# Substitutions in a nanobody against a rubrerythrin diiron-binding domain protein

The target was a rubrerythrin diiron-binding domain-containing protein from unclassified Caudoviricetes, and the sequence used may be just one domain of it. The site was largely helical, with charged side chains surrounding a few aromatic ones, and extended into neighbouring loops.

Target sequence: MLKPSDLTKAELLQVVEMLAEAANEYYLDRALGRIEMQRNDAHYARCRKLIDEERRHTEAYFELLRPYDGQSITNIPLNVAKRAQAEWEKARSAGKEWDKLNGIRQKGKKM

Starting nanobody: QVQLQESGGGLVQAGGSLRLSCAASGNSYSYSAMGWYRQAPGKEREFVAAITWAGRTLYADSVKGRFTISRDNAKNTVYLQMNSLKPEDTAVYYCASATRNYWGQGTQVTVSS

Here is the predicted structure of the unmutated complex.
């Protein structure tokens, strides 16, 4: 027996249209409302995970650089600088993805 | 939508002090690293100081010991206390969400000799 997860997007849409024709408006509204709640819960959980990732990698970056705080950047050993850059890139990636999921754009961006 | 608004800049004599403030709208940016950067006329923008949500800080060598960054997470506000100011500190100071490349409009700090 086919499960909903076995269907293509087009096939799922067809099933929804068939249900709308066969069922009264009440049951369709309830089904659509449940799907919206599930999407909101997943969205919130993903956004929280991204914030936690950004924080974790940001803190790691700062810890790697702490021994060199207030010093010339030339004092940072190359291996430490590479590890720090990797942490920074992970933090930025999480932050960019959070912004994308929430439709945030920078105003007054300067190059 | 997130906006960063700097305040507290101005004209001050060498050896004086100023306190800059950066108010952030939107919770996500108050939870990441926030920083101060500056740009003097004819020079590239340079890092000044940054602070994480946990309160970890980093400073440029040119300001360490004279400037103090802090944050009030309840107010989504980051501060830069600038002491022992020198003419070399003259610049437009920008607040930024360091990991997200969001910038305020800047506030002018001018230190007269």
């Amino acid at each position: 027996m086919l499960k909903p997860s076995d269907l293509t997007k087009a096939e799922l849409l067809q099933v929804v249209e068939m249900l709308a024709e066969a069922a009264n408006e009440y049951y369709l509204d309830r089904a659509l409302g449940r799907i919206e709640m599930q999407r909101n819960d997943a969205h919130y959980a993903r956004c929280r995970k991204l914030i936690d990732e950004e924080r974790r990698h940001t803190e790691a970056y700062f810890e790697l650089l702490r021994p060199y705080d207030g010093q010339s950047i030339t004092n940072i050993p190359l291996n430490v600088a590479k590890r720090a850059q990797a942490e920074w890139e992970k933090a930025r990636s999480a932050g960019k993805e959070w912004d994308k999921l929430n439709g945030i754009r920078q105003k007054g961006k300067k190059m | 939508q997130v906006q960063l608004q700097e305040s507290g800049g101005g004209l001050v004599q060498a050896g004086g002090s100023l306190r800059l403030s950066c108010a952030a709208s939107g919770n996500s940016y108050s939870y990441s690293a926030m920083g101060w950067y500056r740009q003097a006329p004819g020079k590239e923008r340079e890092f000044v100081a940054a602070i994480t949500w946990a309160g970890r800080t980093l400073y440029a060598d040119s300001v360490k010991g004279r400037f103090t960054i802090s944050r009030d997470n309840a107010k989504n506000t980051v501060y830069l206390q600038m002491n022992s100011l020198k003419p070399e500190d003259t610049a437009v100071y920008y607040c930024a969400s360091a990991t997200r490349n969001y910038w305020g409009q800047g506030t002018q700090v001018t230190v007269s000799s």

Each design was compared with the parent sequence, meaning the best one up to that point. All structures and binding effects here were computed, and would need checking by experiment. Numbering is sequential along each chain, with no antibody scheme applied, and every substitution is in the nanobody.

## Y102K

In CDR3, Y102 hydrogen-bonded to target D99 and rested against target Q106. With lysine there, computed binding went down sharply. No reliable binding pose emerged, suggesting that a positive charge near D99 could not replace the ring and its hydroxyl.

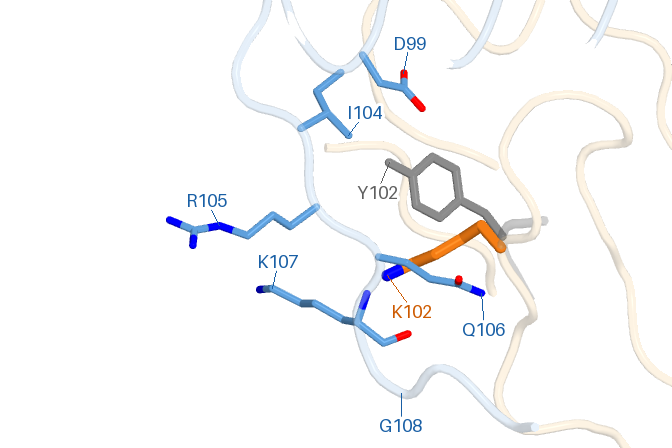
Y102K overlaid on the parent pose, with the old side chain gray, the new one orange and target residues, including D99 and Q106, blue. Dashes in these pictures mark polar contacts in a single prediction; a bond that most other predictions lack is treated as absent in the text.

## T52S

T52 in CDR2 hydrogen-bonded to target E59 and packed against both E59 and F62. Serine outperformed it in silico, and T52S entered the parent sequence. The hydrogen bond and the F62 contact survived, while packing against E59 disappeared. Dropping the methyl group may have eased crowding around the hydroxyl.

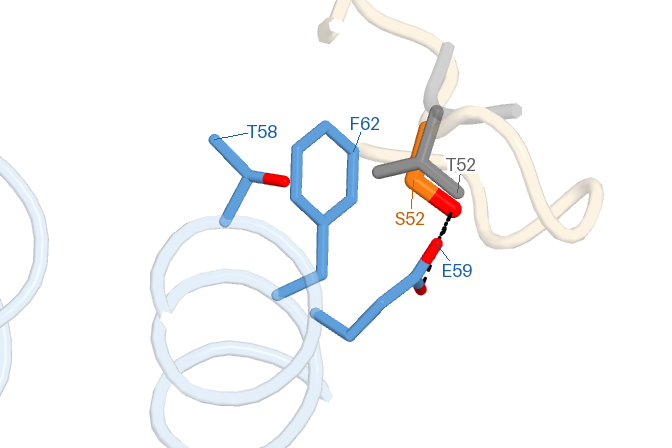
T52S with target T58, E59 and F62.

## A54Y and T57H

Also in CDR2, A54 made a backbone hydrogen bond to target E59, whereas T57 only grazed target F62 and D69. The pair was predicted to impair binding. Y54 lay against E59 without that bond, H57 stayed peripheral, and nanobody R56 came close to target R66. The lost bond or repulsion between the arginines could have contributed, but neither substitution was tested alone.

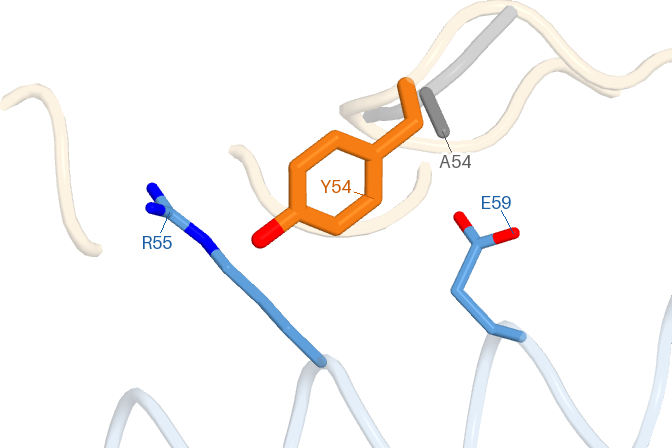
A54Y with target R55 and E59.

## L58V and T99P

L58 in CDR2 covered target F62, L65 and D69, while T99 in CDR3 hydrogen-bonded to target E54 and touched W88 and R92. The modelled interface deteriorated badly. V58 reached only F62. P99 contacted target E54, W88, A91 and R92, and new backbone hydrogen bonds joined it to R92 and nanobody S30 to target R55. These gains apparently could not offset some combination of reduced leucine packing and the missing threonine hydroxyl.

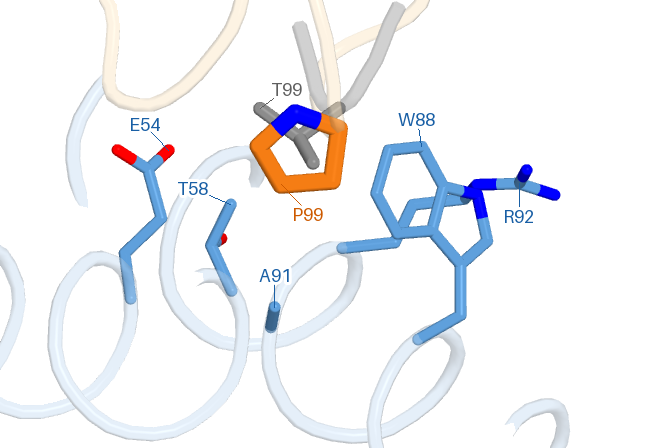
T99P with target E54, W88, A91 and R92.

## Y59L

Y59 in CDR2 used its backbone to hydrogen-bond with target loop residues D69 and G70. The leucine design was expected to be a weaker binder. Both bonds persisted, and nanobody R56 and W103 gained contacts with target E63 and M111, respectively, so the contacts did not explain the decline.

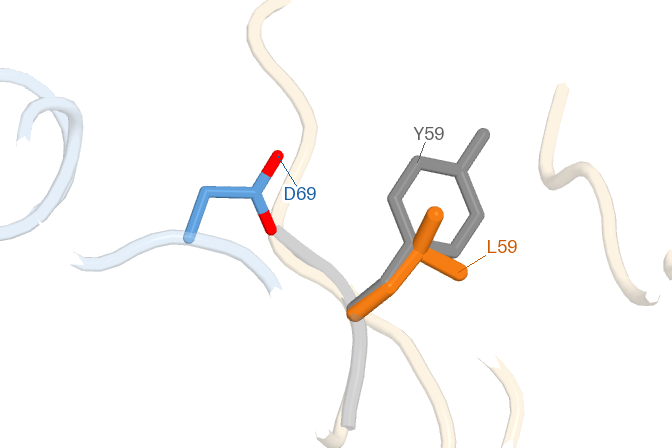
Y59L with target D69.

## Y102D

Aspartate replaced the tyrosine that hydrogen-bonded to target D99. This design underperformed by a wide margin in silico and could not be placed confidently on the target. Repulsion from D99 was plausible, but lysine had also fared poorly, so losing the tyrosine was the simpler explanation.

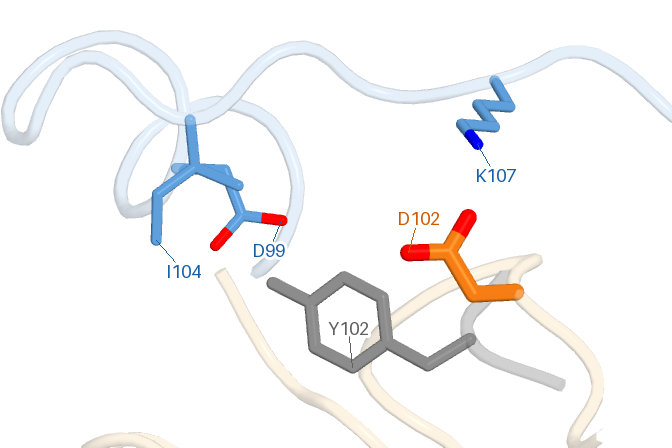
Y102D overlaid on the parent pose, with target D99, I104 and K107.

## S52A and R100E

S52 hydrogen-bonded to target E59 and touched F62. R100 in CDR3 formed salt bridges with target E54 and D99 and lay against G95 and W98. Computed binding fell steeply, leaving no dependable pose. A glutamate between two acidic residues would probably be repelled, although the simultaneous loss of the serine hydroxyl prevented blaming R100E alone.

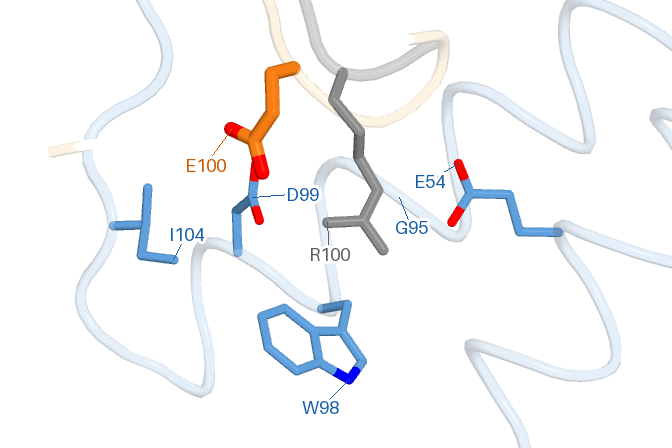
R100E overlaid on the parent pose, with target E54, G95, W98 and D99.

## T99A and Y102N

Nanobody T99 and Y102 hydrogen-bonded to target E54 and D99, respectively. Replacing both was predicted to impair binding severely, and the complex had no well-defined arrangement. Alanine lacks a hydroxyl and asparagine has much less reach than tyrosine, so either bond, or both, may have been lost.

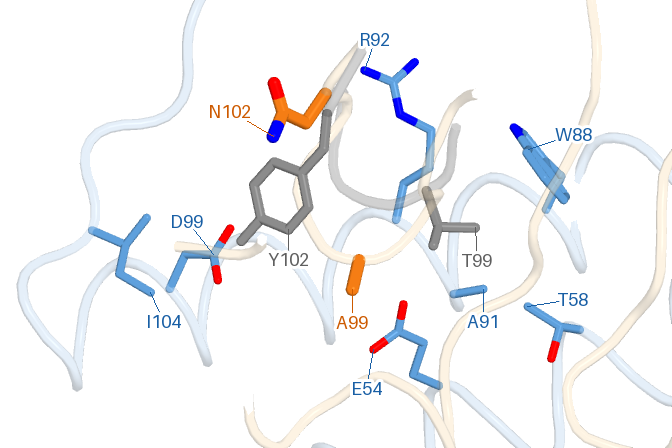
T99A and Y102N overlaid on the parent pose, with target E54, W88, R92 and D99.

## T99Y

Here T99 changed alone, at its position beside target E54, W88 and R92. The result was expected to be a far weaker binder. New contacts could not be assigned reliably, but tyrosine was probably too long to put its hydroxyl where threonine's had been.

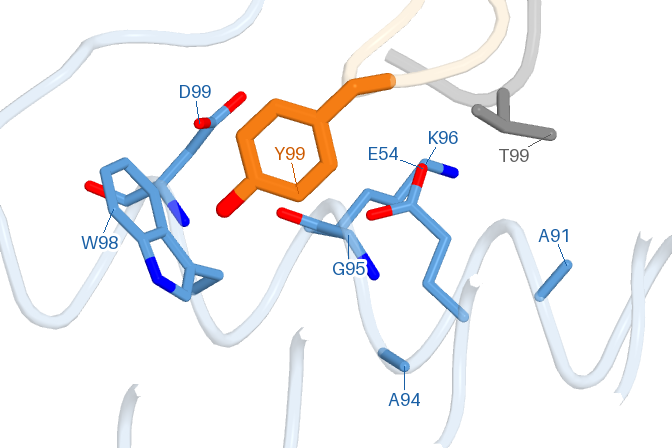
T99Y overlaid on the parent pose, with target E54, A91, G95 and W98.

## A33M and N101W

A33 in CDR1 sat against target F62, and N101 in CDR3 merely brushed target K107, G108 and K109. The design underperformed heavily in silico, with no convincing pose. Both side chains grew considerably, so crowding was a reasonable guess, though it could have arisen at either position.

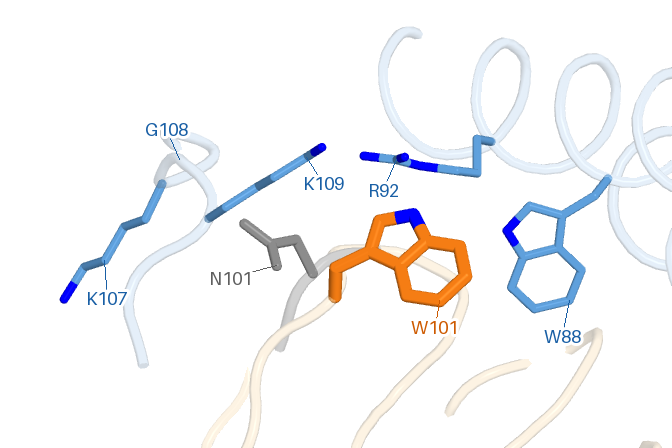
N101W overlaid on the parent pose, with target W88, R92 and K107 to K109.

## Y31H

Y31 in CDR1 leaned on target I51. Histidine left computed binding essentially unchanged and was not carried forward. H31 kept I51 and added target W98, while nanobody R100 gained packing with target D99 and nanobody R45 lost it with target M111. These shifts may have cancelled out.

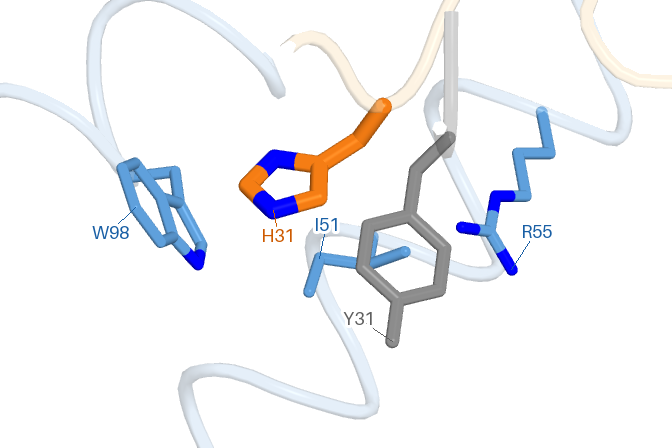
Y31H with target I51, R55 and W98.

## S52P

Proline replaced the serine that hydrogen-bonded to target E59 beside F62. It was predicted to impair binding greatly, and no trustworthy pose was found. Proline lacks both a hydroxyl and a backbone NH, so it may have distorted CDR2 as well as removing the bond.

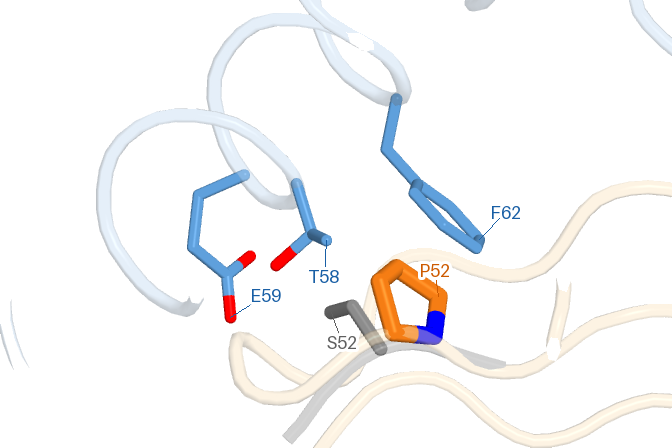
S52P overlaid on the parent pose, with target T58, E59 and F62.

## Y102K on the T52S background

Lysine again replaced the tyrosine bonded to target D99, now in the parent sequence carrying S52. Computed binding once more dropped sharply, and the pose was uncertain. The CDR2 substitution had apparently not reduced the dependence on Y102.

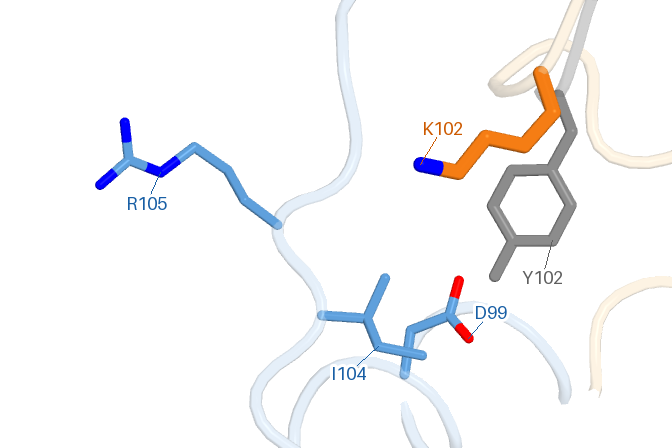
Y102K overlaid on the parent pose, with target D99, I104 and R105.

## T57N

T57 made only glancing contact with target F62 and D69. Asparagine underperformed it in silico. N57 was equally peripheral, and nanobody W103 gained contact with target M111, so the interface offered no clear explanation. Threonine's branched side chain may have helped support the local backbone.

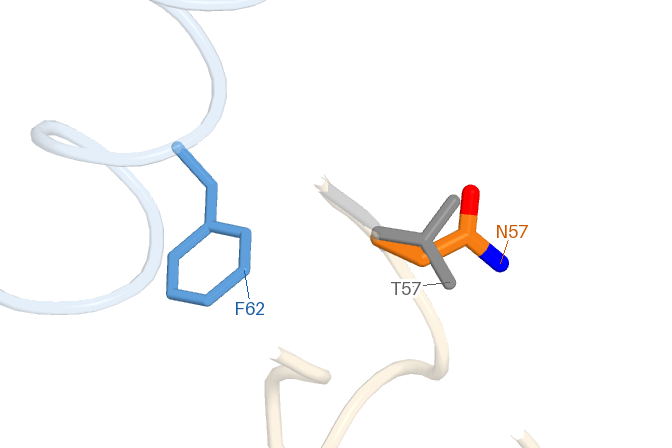
T57N with target F62.

## T57Y and R100N

This design changed the peripheral T57 together with R100, which bridged target E54 and D99. It was expected to bind much more weakly, and no credible complex emerged. Short, neutral asparagine cannot form those salt bridges, but T57Y may also have contributed.

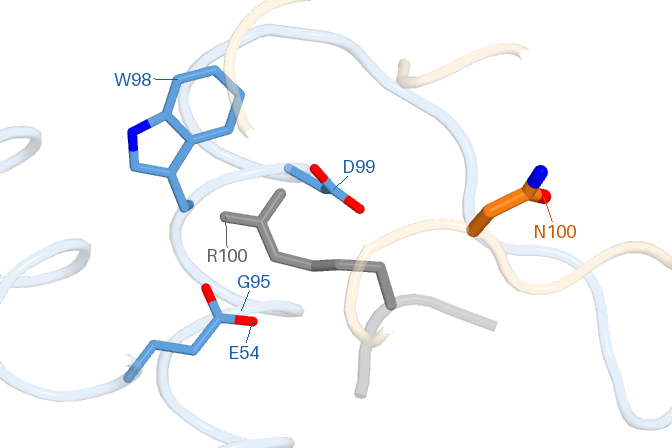
R100N overlaid on the parent pose, with target E54, G95, W98 and D99.

## S32A and W53Y

S32 in CDR1 touched target E54, and W53 in CDR2 lay against target R55. The modelled interface improved, and both substitutions joined the parent sequence. A32 contacted target E54, R55 and T58, while Y53 kept R55 and added a backbone hydrogen bond to target E59. Nanobody Y29 also gained packing with target I51, and nanobody S30 a backbone hydrogen bond to R55. The smaller side chains may have let both loops settle against the helix, though their separate contributions remained unknown.

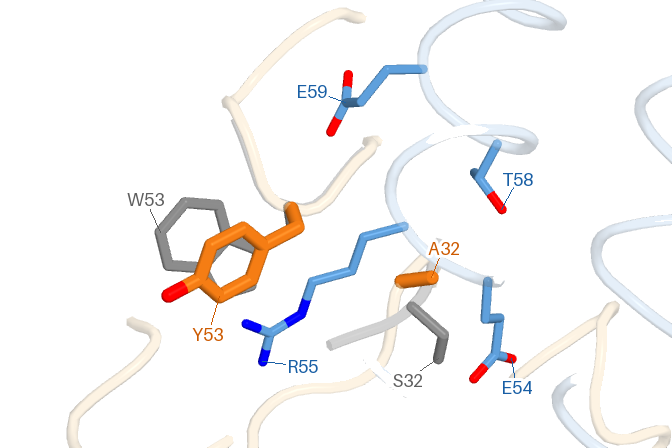
S32A and W53Y with target E54, R55, T58 and E59.

## The design with S32A, T52S and W53Y

The best design combined S32A, T52S and W53Y, and it far outperformed the starting nanobody in silico.

Final sequence: QVQLQESGGGLVQAGGSLRLSCAASGNSYSYAAMGWYRQAPGKEREFVAAISYAGRTLYADSVKGRFTISRDNAKNTVYLQMNSLKPEDTAVYYCASATRNYWGQGTQVTVSS

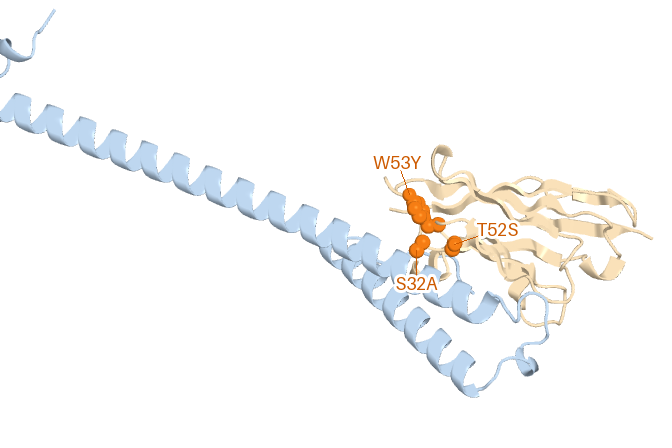
The final complex, with the target pale blue, the nanobody pale orange and the side chains changed by S32A, T52S and W53Y as orange spheres.

## What this target wants from a binder

The predictions favored small side chains against the target helix running through E54 to F62. Nanobody A32, A33 and A50 supplied close packing, S52 offered a hydroxyl to target E59, and the Y53 ring lay against target R55. Further along, nanobody L58 covered target F62 and L65, and the Y59 backbone paired with the target's D69–G70 loop.

The target's acidic residues were met by positive charges and hydroxyls: nanobody R56 at E59 and E63, K64 at D69, T99 at E54, Y102 at D99, and R100 between E54 and D99. Single substitutions supported keeping T99 and Y102, whereas the case for R100 rested on its contacts and on paired substitutions.

The predictions argued against proline at nanobody position 52, a bulky ring at 99 and either charge at 102. They also favored retaining T57 and Y59, whose side chains seemed to matter despite doing little directly at the interface.